Client: The target is an extracellular solute-binding protein from Perkinsus: MLVCPSIFHLARGRFGVMSQRSVGCCPAGTQVIYEVNVKCKDDETAKRFFGWLVNQGHVAEVMKNEGFSSAEVLMDAEDPLKLVARYVVDSMDDLEAYSSGPGVVLKKAGIEKFGDSFTATRRVLRSAHTVFK

The starting nanobody is: EVQLVESGGGLVQPGRSLTLSCAASGFTFSDYVMGWYRQAPGKQRELVAAIGSKIAWYADSVKGRFTISRDNAKNSIYLQMNSLRPEDTALYYCAAHPPYGNDDYWGQGTQVTVSS

The two are predicted to dock like this:
């Protein structure tokens, strides 16, 4: 028997109806969005960083870790020096397992390759609600 | 001011055990992934073990022999090293890895020597 946590939803439709009750119950943990936000110091660094993420297989190497289900490499629409590597991870436990070892190793590899030519910040979001067309 | 202070190193015979400790201050300890690194003479520093809030990671060379643990109430991590081998001889460093940035904090190291 699966024990599902209740998901509290607060939704407001066009007619102002609010509902606090979950429609369903699902097994397993909540998906997590893991974002690495990169700012490069110049265009040449941004080109090299993009190439490292995509062509030299850094993102593919991250994706080998348990629970990583998809990834996007995004370029900021207005600032060509800003990149985002965005990962969907099956659970917070999977992300912590990554962060405790493999993530440290992979972070150091980027710092060794690029030195002080970039900065990076990280953001973790829990998937609370998803709508499909 | 961030401080990481290692202790517990020493000279031991092969096959024996040793426990390293690292006391941390100056940051929100429970938010950091903590790690033990080692550097043997003439070699690069390598990650030996790391621990987040509840999950630990180990290098293949030490799996089954070493155990990392943390005590958030004491702002400390430990490395229990069993079945020590001469190739475990190194300077062992404690490190703190921030959750949302790149700048790690490092201790000064404690020497472990395994001599037959």
């Amino acid at each position: 028997m699966l024990v599902c946590p209740s998901i509290f939803h607060l939704a407001r439709g066009r007619f102002g109806v609010m509902s606090q009750r979950s429609v369903g119950c699902c097994p397993a943990g909540t998906q997590v969005i893991y974002e690495v936000n990169v700012k490069c110091k110049d265009d040449e660094t941004a080109k090299r960083f993009f190439g490292w993420l995509v062509n030299q297989g850094h993102v593919a190497e991250v994706m080998k870790n348990e629970g990583f289900s998809s990834a996007e490499v995004l370029m900021d629409a207005e600032d060509p020096l800003k990149l985002v590597a965005r990962y969907v991870v099956d659970s917070m436990d999977d992300l912590e397992a990554y962060s405790s070892g493999p993530g440290v190793v992979l972070k150091k590899a980027g710092i060794e390759k690029f030195g002080d030519s970039f900065t990076a910040t990280r953001r973790v979001l829990r998937s609370a609600h998803t709508v499909f067309k | 001011e961030v401080q990481l202070v290692e202790s517990g190193g020493g000279l031991v015979q092969p096959g024996r055990s040793l426990t390293l400790s690292c006391a941390a201050s100056g940051f929100t300890f429970s938010d950091y992934v903590m790690g033990w690194y080692r550097q043997a003479p003439g070699k690069q520093r390598e990650l030996v073990a790391a621990i987040g809030s509840k999950i630990a990671w180990y290098a293949d060379s030490v799996k089954g022999r070493f155990t990392i643990s943390r005590d958030n109430a004491k702002n400390s991590i430990y490395l229990q090293m069993n079945s020590l081998r001469p190739e475990d001889t190194a300077l062992y460093y404690c490190a703190a890895h921030p959750p949302y940035g790149n700048d790690d904090y490092w201790g000064q190291g404690t020497q472990v020597t395994v001599s037959s």

Consultant: Every structure and outcome here is a prediction; nothing is measured.

Client: Numbering each chain sequentially, take the binder's CDR2 residues S53 and I55, whose contacts are unknown because the starting design has no reliable pose. Is S53R with I55A likely to hurt the interaction?

Consultant: No, predicted binding stays about the same. This variant cannot be placed reliably either, so the starting design stays.

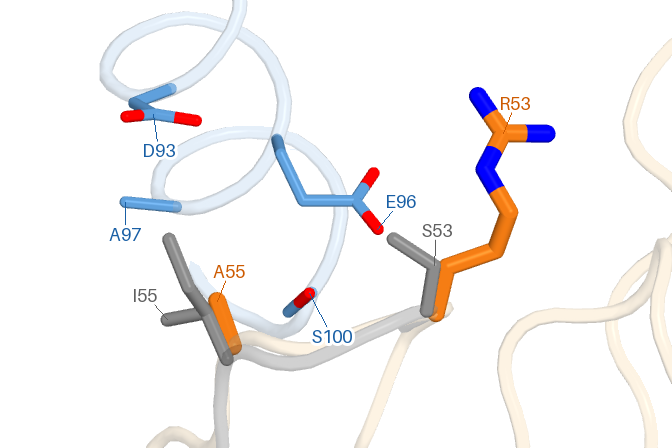
S53R and I55A near target D93, E96, A97 and S100, with old side chains gray, new ones orange and target residues blue. The close-ups each come from a single predicted structure, whose polar contacts are dashed; the text goes by what most predictions agree on, which may be fewer bonds.

Client: For P98L, in CDR3 of that same unplaced design, which way does binding move?

Consultant: Sharply upward, in the prediction. The nanobody now takes a defined pose, with a backbone hydrogen bond between L98 and target K107. Proline restricts the backbone and lacks an amide hydrogen, so leucine may allow a loop shape that fits. This becomes the best design so far.

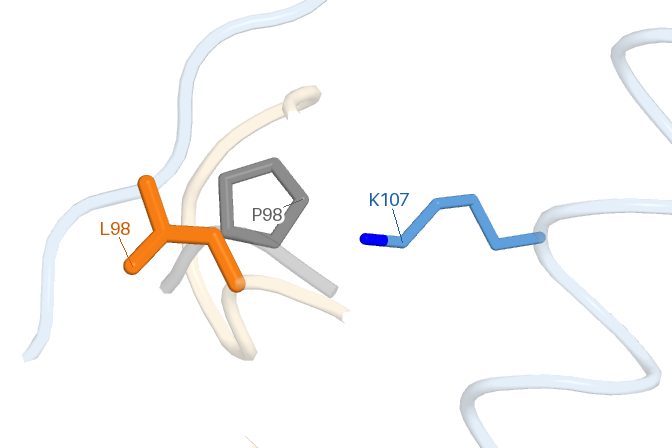
P98L beside target K107.

Client: Binder G101, in CDR3, also has a backbone hydrogen bond to target K107. Is G101T an improvement?

Consultant: No, a large predicted regression. The bond survives, and binder D104 gains a salt bridge to K107, so the contacts don't explain it. Perhaps the loop needs a turn that glycine makes more easily than branched threonine.

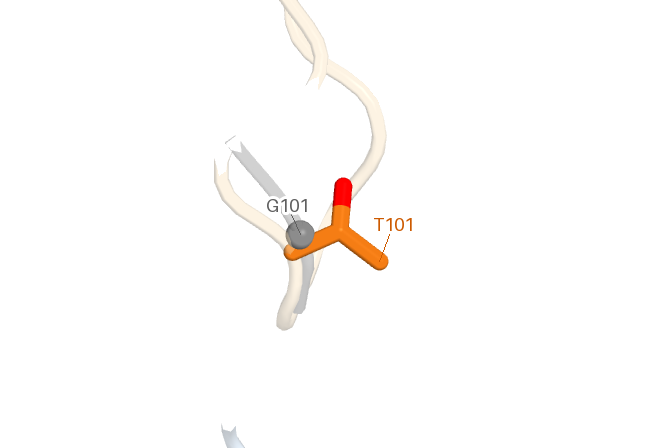
G101T in the binder's CDR3.

Client: In CDR2, A50 grazes target S100 and G101, while CDR3's Y100 rests against target Y34, M92, L95, S99 and V124. Say we introduce A50H and Y100I. Gain, loss or no real change?

Consultant: A large predicted loss, with no dependable pose left. Isoleucine may fill the ring's mostly hydrophobic site poorly, or histidine may crowd the interface; the pair leaves that open.

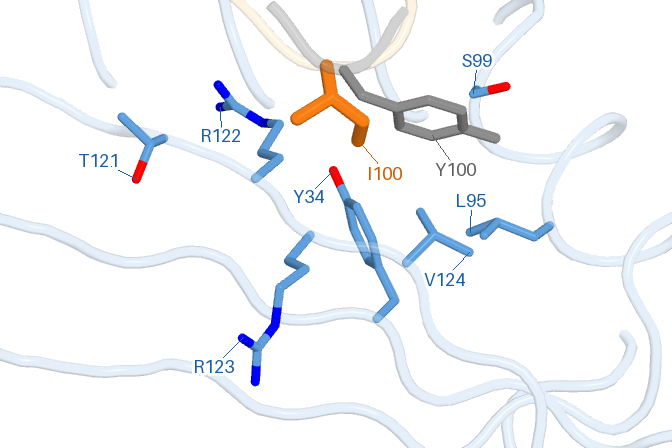
Y100I overlaid on the earlier design's pose, near target Y34, L95, S99 and V124.

Client: In CDR2, I55 lies against target E96 and A97, and W57 against target G101 and P102. Would I55K with W57Y hurt?

Consultant: Yes, binding is expected to weaken. K55 touches only A97, Y57 keeps both of tryptophan's partners, and binder D104 loses its salt bridge to target K108. Either substitution could contribute.

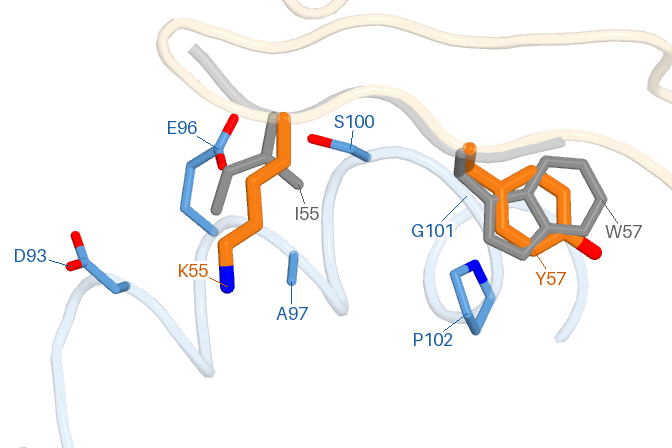
I55K and W57Y near target E96, A97, G101 and P102.

Client: What direction does binding take with I55A alone, shortening the side chain on target E96 and A97?

Consultant: Essentially no change is predicted. A55 just brushes target A97 and S100. Binder S53 loses its backbone hydrogen bond to E96, while binder K54 gains packing there, possibly compensating. The best design so far keeps I55.

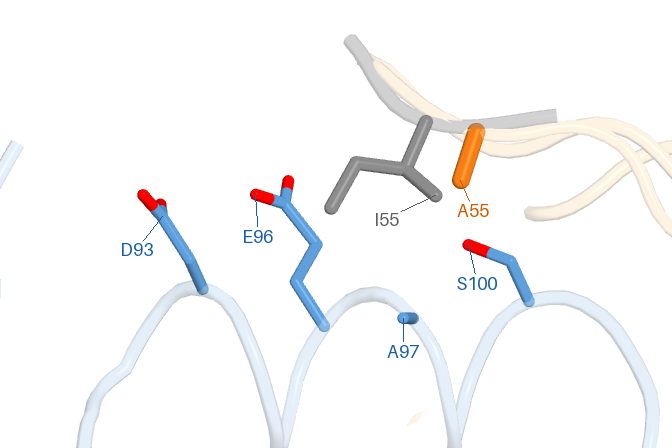
I55A near target D93, E96, A97 and S100.

Client: Does W57Y alone, changing the ring over target G101 and P102, improve binding?

Consultant: No, the computed result is far worse. Tyrosine reaches the same residues, but tryptophan's broader ring probably covers the exposed glycine backbone and the proline better.

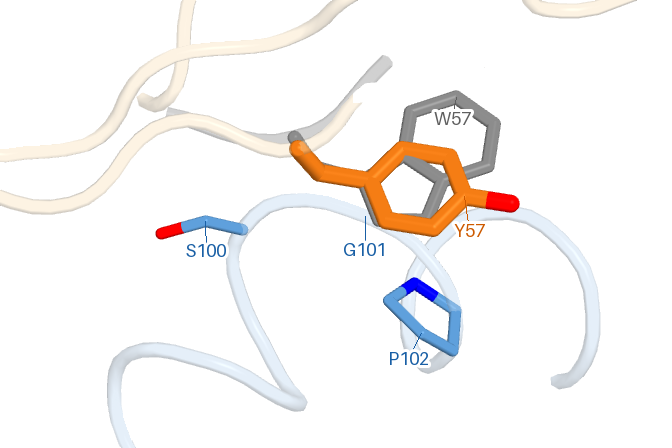
W57Y beside target S100, G101 and P102.

Client: Binder L98 has that backbone hydrogen bond to target K107. Suppose we make L98G: gain, loss or neither?

Consultant: A large predicted loss, and the pose becomes uncertain. Simply removing proline is therefore not enough. Glycine may leave CDR3 too flexible, whereas leucine may support the shape it needs.

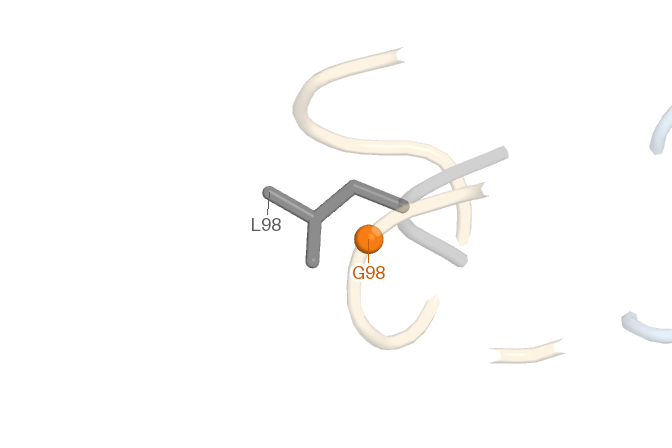
L98G in the binder's CDR3.

Client: Binder S53 hydrogen-bonds to target E96, and Y100 occupies the site around target Y34 and L95. Is S53D with Y100N likely to hurt?

Consultant: Yes, badly, by prediction, and no trustworthy pose remains. Aspartate may be repelled by E96, and small, polar asparagine seems a poor replacement for an aromatic ring. Their effects cannot be separated here.

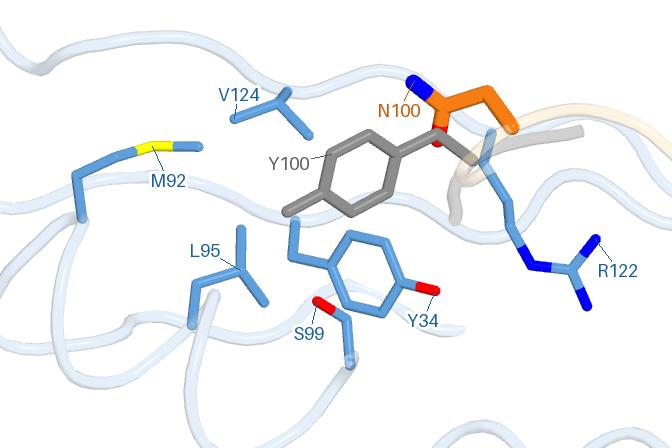
Y100N overlaid on the earlier design's pose, near target Y34, M92, L95, S99 and V124.

Client: Binder I55 contacts target E96 and A97, and H97 in CDR3 leans on target V104. Which way does I55L with H97F send binding?

Consultant: Steeply downward, as modelled. F97 still meets V104, but L55 touches only A97, and binder S53 loses its backbone hydrogen bond to E96. Leucine's different branching may shift CDR2, or histidine's polarity and smaller size may matter.

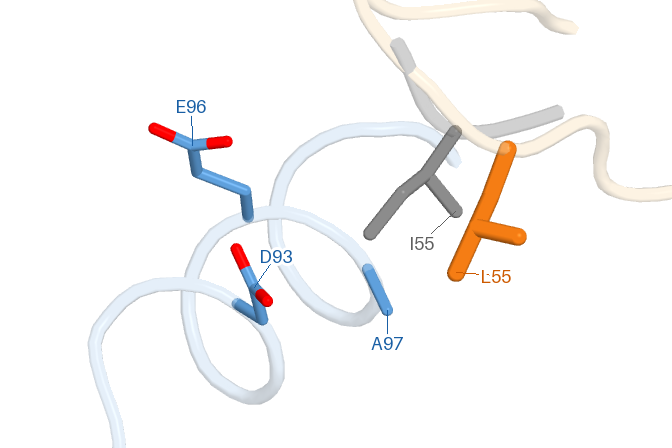
I55L beside target D93, E96 and A97.

Client: K54 in CDR2 forms a salt bridge with target D93 and a backbone hydrogen bond to E96. Is K54T an improvement?

Consultant: No, a predicted regression. T54 has no lasting contact, binder S53 loses its backbone bond to E96, and binder D104 its bridge to target K108. Short, neutral threonine presumably cannot engage this acidic helix as lysine does.

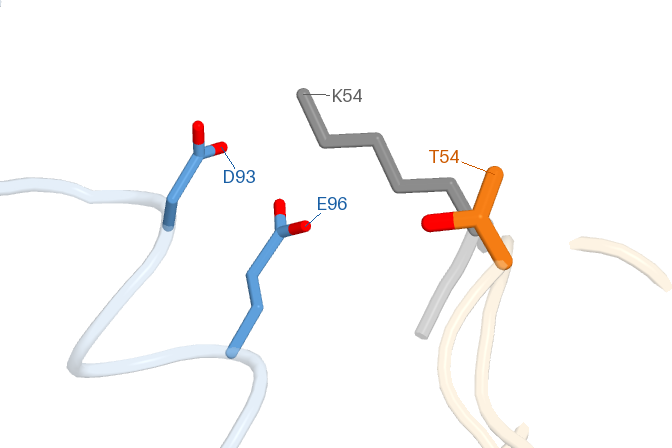
K54T beside target D93 and E96.

Client: V33 in CDR1 sits against target S100, and D104 in CDR3 pairs with target K108. Say we combine V33I and D104N. Gain, loss or no real change?

Consultant: A large computed loss. I33 touches both S99 and S100 on the target, but N104 has no stable partner, and binder Y37 loses its packing against K108. Removing the charge is a plausible cause, though extra bulk at 33 could also matter.

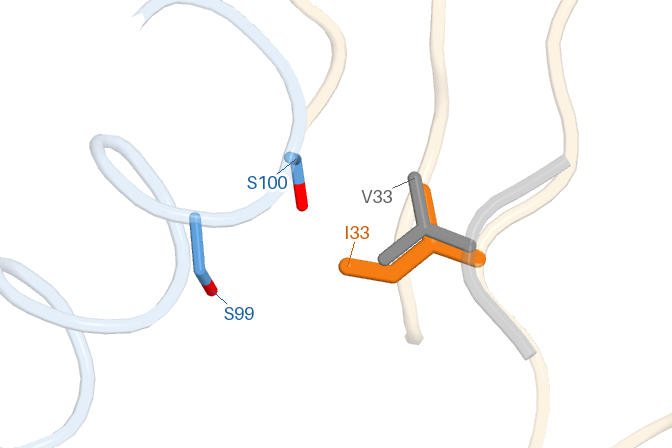
V33I beside target S99 and S100.

Client: Back to the binder lysine that holds target D93 and E96: would K54N harm the interaction?

Consultant: Yes, it is predicted to. N54 makes no persistent contact, and binder N102 loses a hydrogen bond to target R122. Both neutral, polar replacements fall short, suggesting that lysine's charge and reach count.

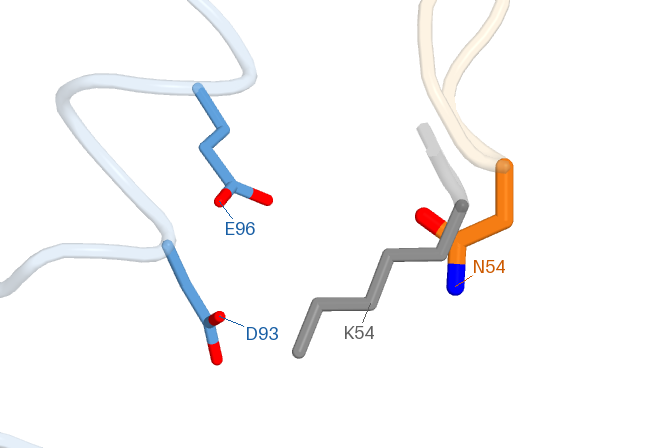
K54N beside target D93 and E96.

Client: For I55R, replacing the isoleucine against target E96 and A97, what is the direction?

Consultant: Downward: predicted binding deteriorates. R55 touches only A97, and the bridge from binder D104 to target K108 disappears. Arginine forms no salt bridge despite the acids nearby, so a positive charge probably needs the right placement.

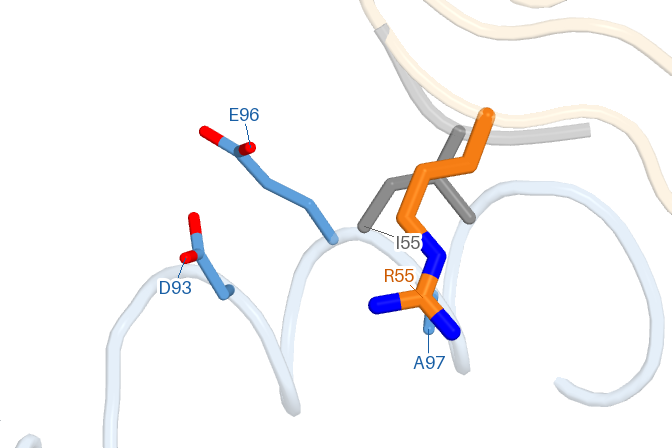
I55R beside target D93, E96 and A97.

Client: With L98 in place, binder S53 hydrogen-bonds to target E96, and I55 contacts E96 and A97. Does S53R with I55A represent an improvement here?

Consultant: Yes, a predicted improvement, making this the best design so far. A55 rests on A97 and R53 has no consistent partner, so the contacts don't explain the gain. Since I55A alone is neutral, S53R seems to help, at least beside alanine, perhaps through general attraction to the acidic helix. The same pair does nothing for the starting design, so it may depend on CDR3 fitting first.

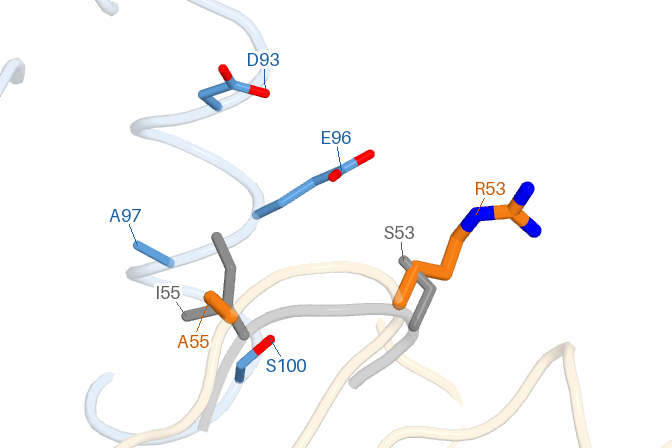
S53R and I55A near target D93, E96, A97 and S100.

Client: Binder A55 now touches target A97, and Y100 meets target Y34, M92, L95, S99 and V124. Say we add A55W and Y100F. Gain, loss or no real change?

Consultant: A predicted gain, and both are kept. W55 spreads across target D93, E96 and A97, F100 keeps tyrosine's partners, and binder W57 gains contact with target V105. Tryptophan may cover the helix better, and dropping the hydroxyl may suit the hydrophobic site, but neither can be credited alone.

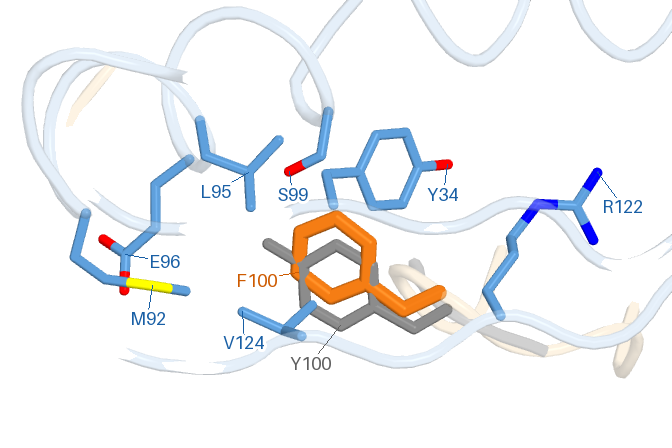
Y100F among target Y34, M92, L95, S99 and V124.

Client: Which design comes out best overall?

Consultant: The one carrying S53R, I55W, P98L and Y100F, with a confidently modelled interface and far better predicted binding than the start: EVQLVESGGGLVQPGRSLTLSCAASGFTFSDYVMGWYRQAPGKQRELVAAIGRKWAWYADSVKGRFTISRDNAKNSIYLQMNSLRPEDTALYYCAAHLPFGNDDYWGQGTQVTVSS

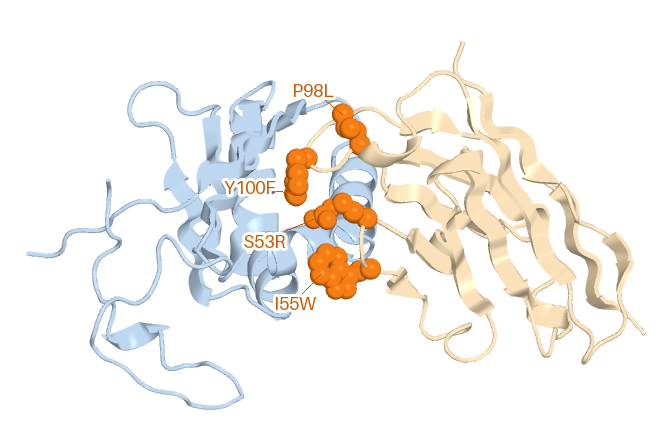
The final complex, with the target pale blue, the binder pale orange and side chains that differ from the start as orange spheres.

Client: So what does this target want from a binder?

Consultant: In CDR3, the predictions favor leucine at 98 and glycine at 101, probably for loop shape near target K107, and an aromatic ring at 100 against target Y34, M92, L95 and V124. Binder N102 adds hydrogen bonds to target R122 and the A120 backbone. H97 and framework L47 meet target V104, and binder V33 meets target S100.

In CDR2, they favor long, positive side chains facing the acidic helix: in the final design, R53 pairs with target E96 and K54 with D93. Position 55 accommodates isoleucine, alanine or tryptophan, while 57 prefers tryptophan over target G101, P102 and V105.

They argue against proline or glycine at binder position 98, threonine at 101, short neutral residues at 54, arginine at 55 and tyrosine at 57. Losing the ring at 100, adding an acid at 53 or neutralizing D104 also looks unfavorable, though that evidence comes only from paired substitutions.